Binder mutations at the surface of HypA

The target is hydrogenase maturation factor HypA.

Target sequence: MHEWSLAEAVIHAASKIVEREGLKEVREVVIRVGELQQIELEVLEFALTELKKGTRFEDAEFVLETMRAEFECRVCGHRWYFDAKELDERVQEDIHFVPEVVHAYVRCPRCGSPDFNVLKGRGVWIERIRGLR

Starting binder: GEEVEIPFKENALSEGEKRLQRRLRERAREVFDEMFKKHGKKDEENFPEVAEKILEEIRKVIEEEAAQ

A model of the two together, with the target as the first chain:
């Protein structure tokens, strides 16, 4: 369900960009999906394909790329990547709704501290748009 | 027309979602700073307490946003 709301939001945001930049046609929209959002990419892709019909994006390709979540321990400086496979499915669902919950379930693999920075992996981003001006 | 490729860094989340995430990040940082002062950075024995505090504060922020 929320992948559909996200697809609506993406199309809305992309439309504002297209108007701001003066594009006459849109051929490609590249979306970077933060891993911490725990979005089912196939569901999002399907929703975008359906929702673009009858819009200026009808003939555009939506390309989804994953942005891996990367952490940096504030105690020891170790950097590592999020590994969702090691988490309970219910925990993954909690992170899906509230990415900041990750601090309650993940610890630095080097020193055990839960006090780490999230360097990358939040959000859903329109990274670039290709079209005709 | 001329074909162009325009780079962006546009977060497509709604303004409400962006505000909520920003508030949650700020609260989590405050929790860690507070717990660090209380227990020190290297005390692994405090992780269950830190985890409970983070979840508690997240719940509070979500409730505050819903009340507005």

Nothing here is measured in a lab: every structure and every outcome is a computer prediction.

Q: Suppose the starting binder, our first template, receives Lys9Met and Ile58Leu. Is that a predicted upgrade for binding?

A: No, more of a wash. On the binder's second strand, Met9 rests against target Trp125 and Glu127, whereas lysine only grazes the surface. In the second helix, Leu58 meets target Glu100 and Val101 just as isoleucine does. The template stays.

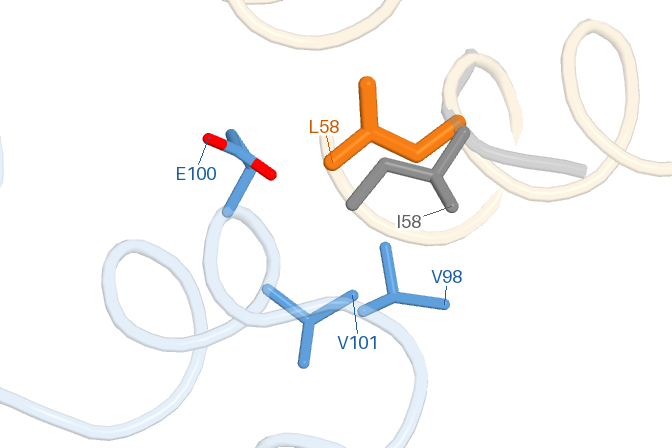
Ile58Leu beside target Val98, Glu100 and Val101, with the old side chain gray, the new one orange and target residues blue. Here and below, any dashes link polar atoms that lie close in one sampled model; the text follows the consensus of the predictions, so the two can differ.

Q: Is the Lys42Leu mutant predicted to bind more tightly than the template?

A: Yes, far more tightly. Lysine in this binder loop hardly reaches target Val75, while leucine settles against target Pro114 and Asp115. A nonpolar side chain probably suits the proline ring better. Binder Glu44 also gains contact with target Arg107, although binder Val50 leaves Pro114 and binder Glu10 loses its salt bridge to target Arg20. This mutant becomes the template.

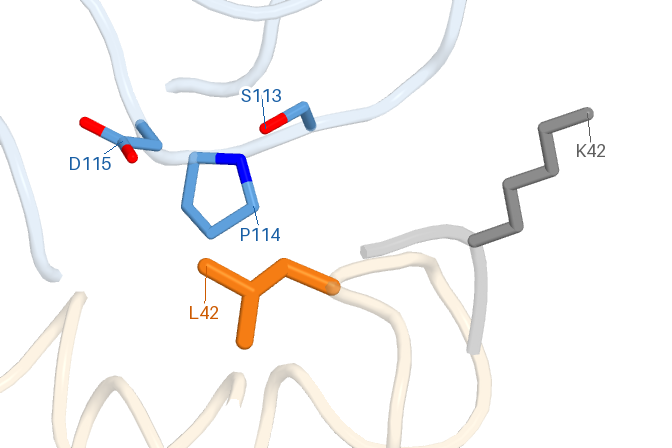
Lys42Leu beside target Ser113, Pro114 and Asp115, with the old binder laid onto the new pose.

Q: What is the verdict on Pro7Lys with Arg29Glu: a help, a hindrance or neither?

A: A large hindrance to predicted binding, and both are dropped. In the template, Pro7 on the first strand skims target Glu127 and Arg128, while Arg29 in the first helix lies against target Arg74 and forms a salt bridge with target Asp115. The mutant cannot be placed reliably, so its contacts are unknown. Glutamate might repel Asp115, but losing proline's rigidity could also matter.

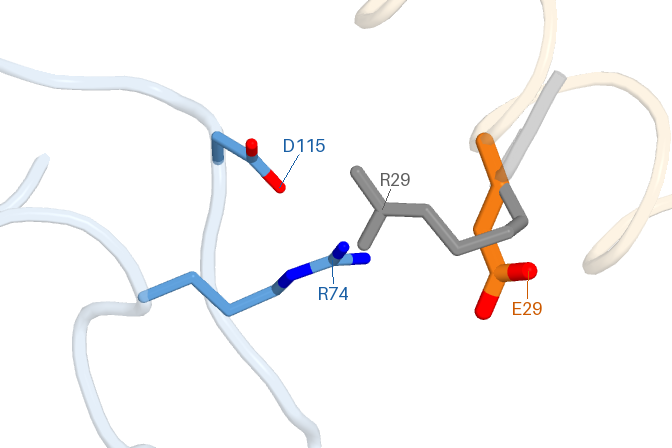
Arg29Glu with target Arg74 and Asp115.

Q: What are Phe8Ile and Ala28Val likely to do to binding?

A: Likely enhance it, the prediction says. Between the binder's strands, Ile8 keeps phenylalanine's contacts with target Ile17, Ile126, Arg128 and Ile129. In the first helix, Val28 reaches target His103, where alanine has no steady partner. Binder Lys9 gains a backbone hydrogen bond to target Glu127, and binder Glu10 regains its salt bridge. Either mutation could be responsible, and both enter the template.

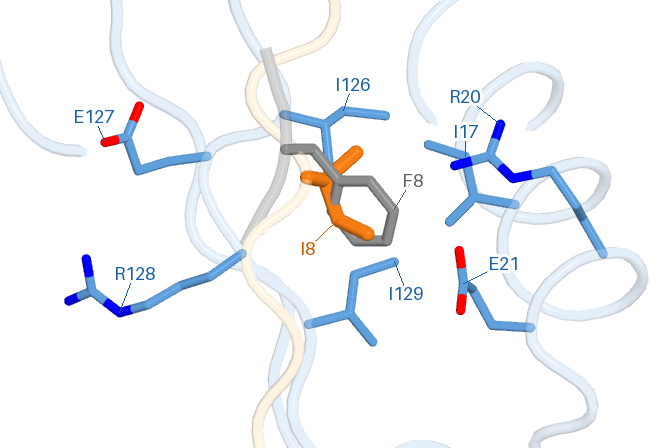
Phe8Ile among target Ile17, Arg20, Glu21 and Ile126 through Arg128 and Ile129.

Q: Suppose Glu10Lys and Arg29Asn are swapped in. Would predicted binding get an upgrade?

A: No, a downgrade, so the template stands. On the binder's second strand, Lys10 keeps the backbone hydrogen bond to target Ile126 but loses the salt bridge to target Arg20. Binder Asn29 hydrogen-bonds to target Arg74 and gives up the bridge to target Asp115. Either lost charge pair might explain the decline.

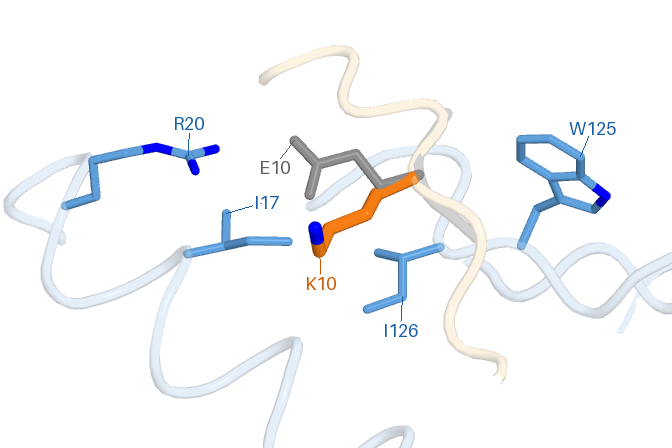
Glu10Lys beside target Ile17, Arg20, Trp125 and Ile126.

Q: Does the Glu10Trp mutant bind more tightly than the template in the prediction?

A: No, modelled binding is essentially unchanged. Tryptophan trades contact with target Ile17 and Arg20 for packing against target Ala13 and Ile126, and the backbone hydrogen bond survives. Binder Ala12 loses touch with target Val10. The new packing may offset the losses, or the salt bridge may be worth little. The template keeps Glu10.

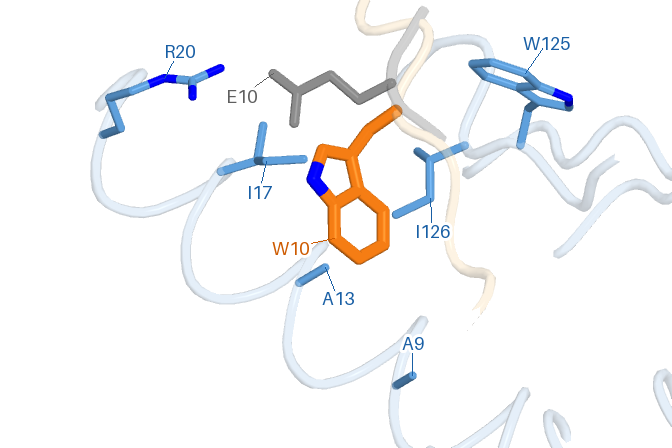
Glu10Trp among target Ala9, Ala13, Ile17, Arg20, Trp125 and Ile126.

Q: Are Lys9Arg and Glu44His together a help, a hindrance or neither for predicted binding?

A: Neither, really. Binder Arg9 retains lysine's backbone hydrogen bonds and adds a salt bridge to target Glu127. In the binder's loop, His44 only brushes target Arg107 and Gly112, whereas glutamate rests against Arg107. A gain and a loss may cancel, or both may be minor. Neither mutation is kept.

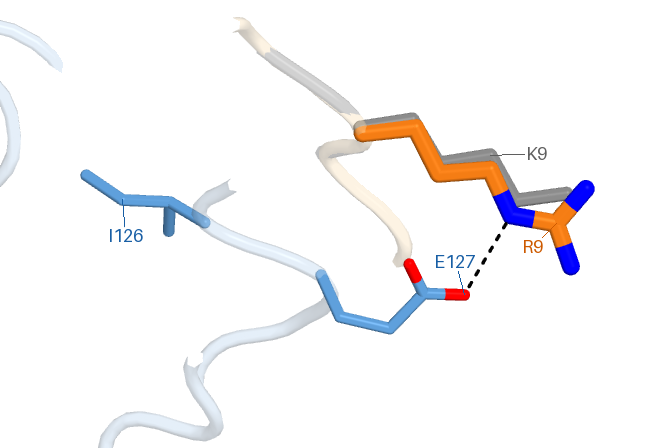
Lys9Arg beside target Ile126 and Glu127.

Q: What is Arg25Gln expected to do to binding?

A: Likely nothing. From the binder's first helix, both side chains lie against target Glu100 and Arg122. Glutamine removes a positive charge close to Arg122, but that repulsion apparently costs little. The template keeps Arg25.

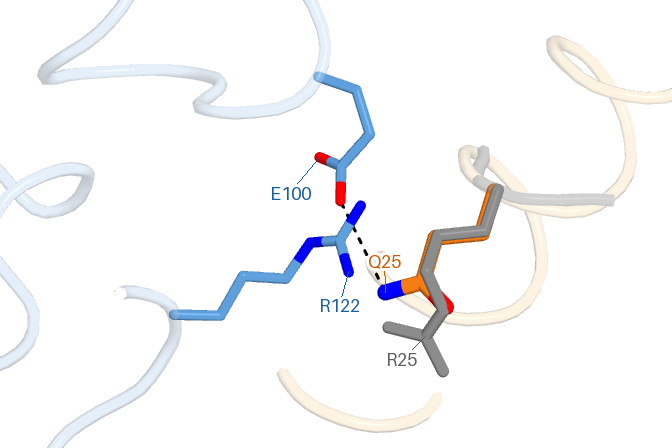
Arg25Gln beside target Glu100 and Arg122.

Q: Suppose the binder takes Glu10Val and Leu42Ile. Is that an upgrade for computed binding?

A: No, a wash, and the template is unchanged. Binder Val10 still touches target Ile17 and holds the backbone bond to target Ile126, without the salt bridge. Binder Ile42 covers target Pro114 as leucine does, suggesting that either branched nonpolar residue serves. Binder Phe47 loses contact with target Tyr105.

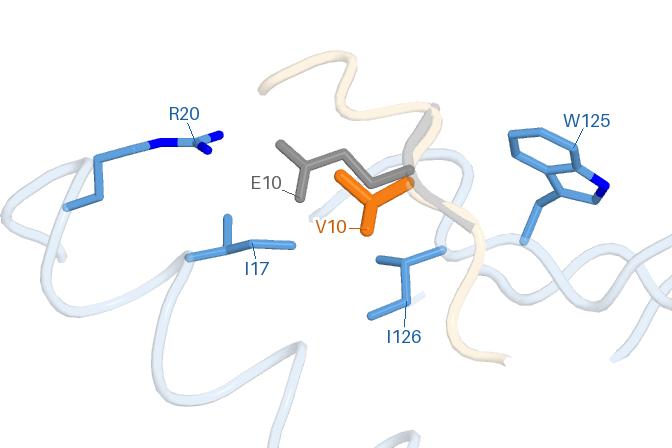
Glu10Val beside target Ile17, Arg20, Trp125 and Ile126.

Q: Is the mutant with Glu10Lys and Leu55Val expected to bind more tightly than the template?

A: No, predicted binding is about the same, and neither is kept. In the binder's second helix, Leu55 contacts target Val101, Ala104 and Tyr105, while the shorter valine scarcely reaches the first two. Binder Lys10 again lacks the bridge to target Arg20. Its tolerance here points to Arg29Asn as the likelier cause of the decline when those two were paired, though Arg29Asn is not tested alone.

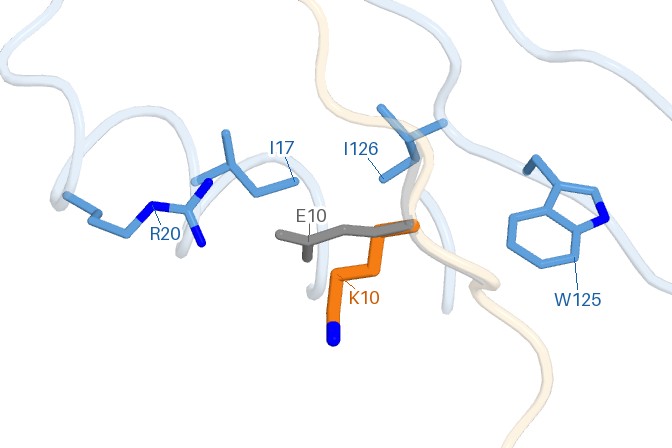
Glu10Lys with target Ile17, Arg20, Trp125 and Ile126.

Q: What is the verdict on Phe36Tyr with Leu55Lys: help, hindrance or neither?

A: A help to predicted binding. In the binder's first helix, Phe36 has no lasting target contact, but tyrosine, with its added hydroxyl, touches and hydrogen-bonds to target Asp115. Binder Lys55 keeps only target Ala104 among leucine's partners. Binder Ile58 gains target Val98, while binder Gln21 loses a hydrogen bond to target Gln37. The tyrosine bond is a plausible cause, but the mutations cannot be separated. Both join the template.

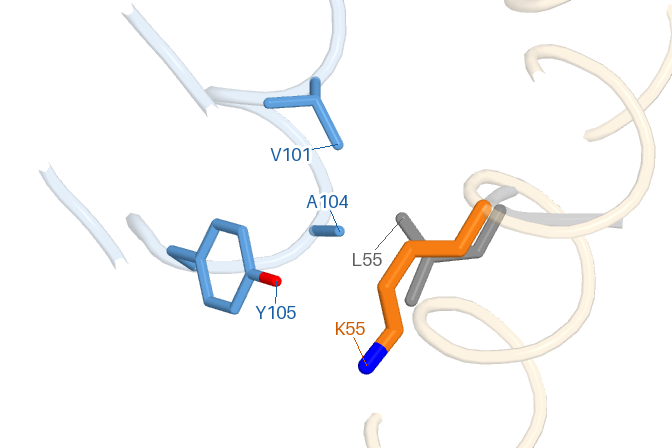
Leu55Lys beside target Val101, Ala104 and Tyr105.

Q: What is Pro7Ala likely to do to modelled binding?

A: Likely nothing. Both residues make only glancing contact with target Glu127 and Arg128, and the template keeps Pro7. The proline ring seems dispensable, which casts suspicion on Arg29Glu in the earlier pair, although lysine at position 7 need not behave like alanine.

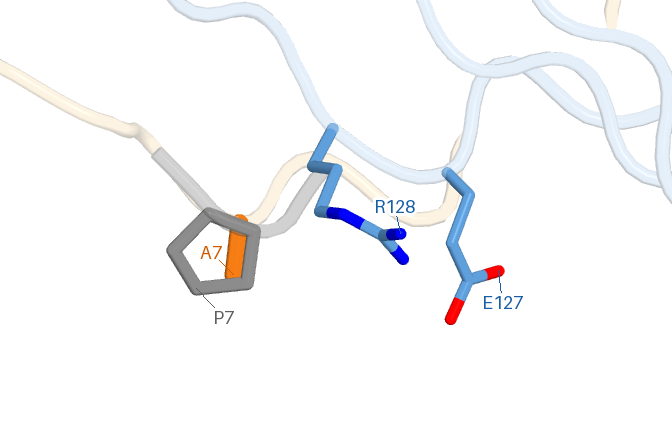
Pro7Ala beside target Glu127 and Arg128.

Q: Suppose Gln21Ala is swapped in. Would that be a predicted upgrade?

A: No, more of a wash. In this template, Gln21 of the first helix only skims target Gln37 and Glu100, so alanine probably has little to lose. It still grazes Glu100, which gains a salt bridge from binder Arg25. The mutation is not kept.

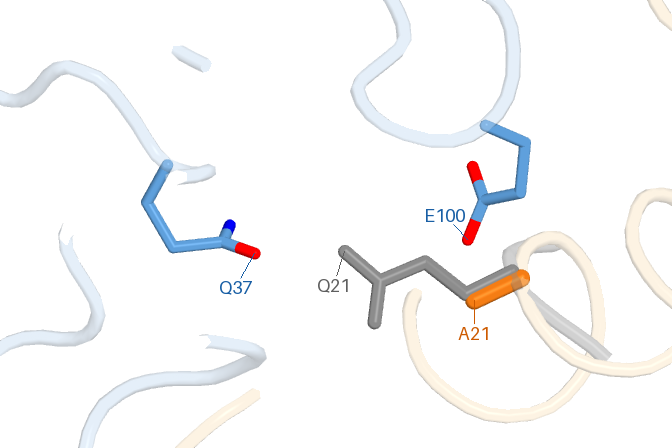
Gln21Ala beside target Gln37 and Glu100.

Q: Is the Leu24Ala mutant computed to bind more tightly than the template?

A: Yes, more tightly, and it becomes the template. Both side chains touch target Glu100 from the binder's first helix, so that contact does not explain the gain. Elsewhere, binder Gln21 regains its hydrogen bond to target Gln37 and meets target Pro99, and binder Asn11 hydrogen-bonds to the backbone of target Val124. The smaller residue may let the binder seat itself better.

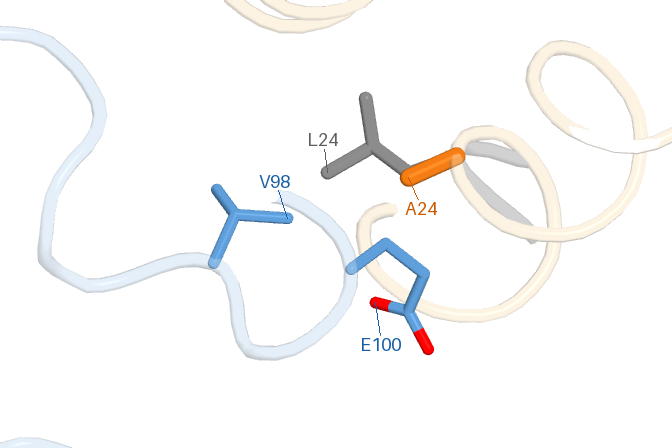
Leu24Ala beside target Val98 and Glu100.

Q: Do Arg25Tyr and Phe32Asp help predicted binding, hinder it or neither?

A: They hinder it greatly and are dropped. In the binder's first helix, Phe32 covers target His103, Pro114 and Asp115. Aspartate gives up that packing and sets a negative charge beside Asp115. Binder Tyr25 still touches target Glu100 but loses the salt bridge to it and the contact with target Arg122. Binder Arg59 also loses its bonds to target Gln92 and Asp94, and new contacts from binder Leu20 and Glu44 do not compensate. Since position 25 tolerates glutamine, Phe32Asp is the stronger suspect, though unproven.

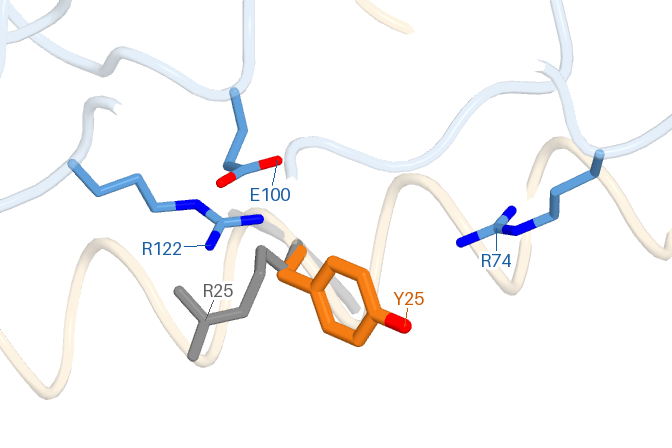
Arg25Tyr beside target Arg74, Glu100 and Arg122.

Q: What are Ala24Pro and Phe47Glu expected to do to binding?

A: Likely diminish it sharply, so the template stays. In the binder's second helix, Phe47 spans target Ala104, Tyr105, Arg107 and Pro114. Glutamate keeps only Arg107, albeit with a salt bridge. Binder Pro24 adds contact with target Val98, but binder Asn11 and Gln21 lose target Val124 and Pro99, respectively. Lost aromatic packing and a helix strained by proline could both contribute.

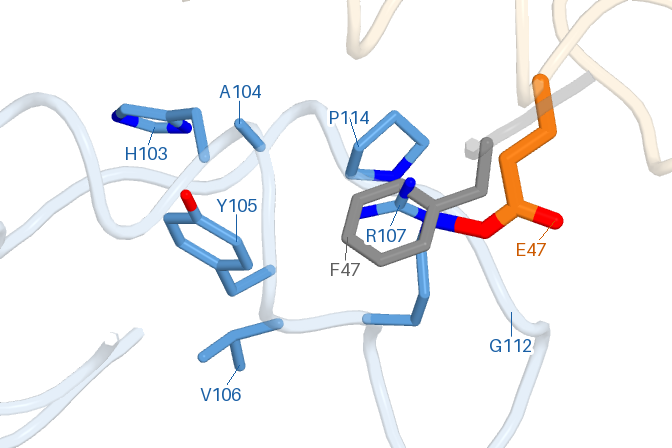
Phe47Glu among target His103, Ala104, Tyr105, Val106, Arg107, Gly112 and Pro114.

The best design carries Phe8Ile, Leu24Ala, Ala28Val, Phe36Tyr, Lys42Leu and Leu55Lys. It is predicted to bind far better than the start, with a confidently modelled interface.

Final binder: GEEVEIPIKENALSEGEKRLQRRARERVREVFDEMYKKHGKLDEENFPEVAEKIKEEIRKVIEEEAAQ

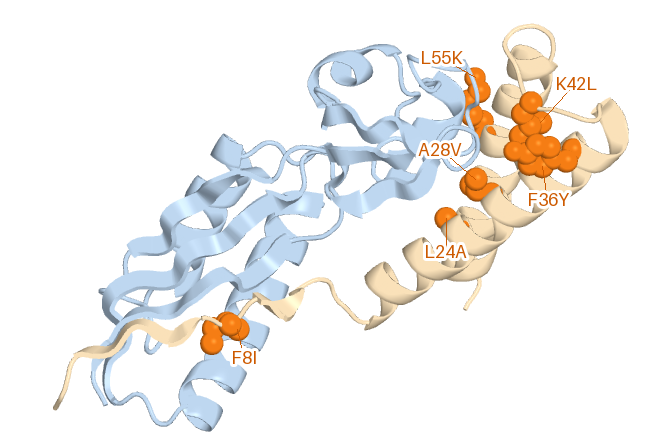
The whole final complex, with the target pale blue, the binder pale orange and side chains that differ from the start as orange spheres.

The predictions favor a binder that holds HypA in two ways. Its first dozen residues form backbone hydrogen bonds along target Val124 to Arg133, with a nonpolar side chain at binder position 8 against target Ile17, Ile126 and Ile129. Binder positions 7, 9 and 10 appear tolerant, probably because the backbone does much of the work in this stretch.

The binder's helices and their connecting loop cover target Ile95 to Arg107 and the patch at Pro114 and Asp115. The clearest single gain is leucine in place of lysine at binder position 42, where isoleucine also seems to serve, and alanine is favored over leucine at 24. Evidence from paired mutations supports binder Phe32 and Phe47 around target Pro114, binder Val28 against target His103, and binder Arg29 and Tyr36 as polar partners for target Asp115. Binder position 55 does not appear to need leucine.

The predictions disfavor mutants that put an acidic residue at binder position 29 or 32, near target Asp115, trade either of those phenylalanines for a charge, or place proline in the first helix, though each warning rests on a double mutant. Overall, they favor nonpolar cover around target Pro114 over extra salt bridges along the strands.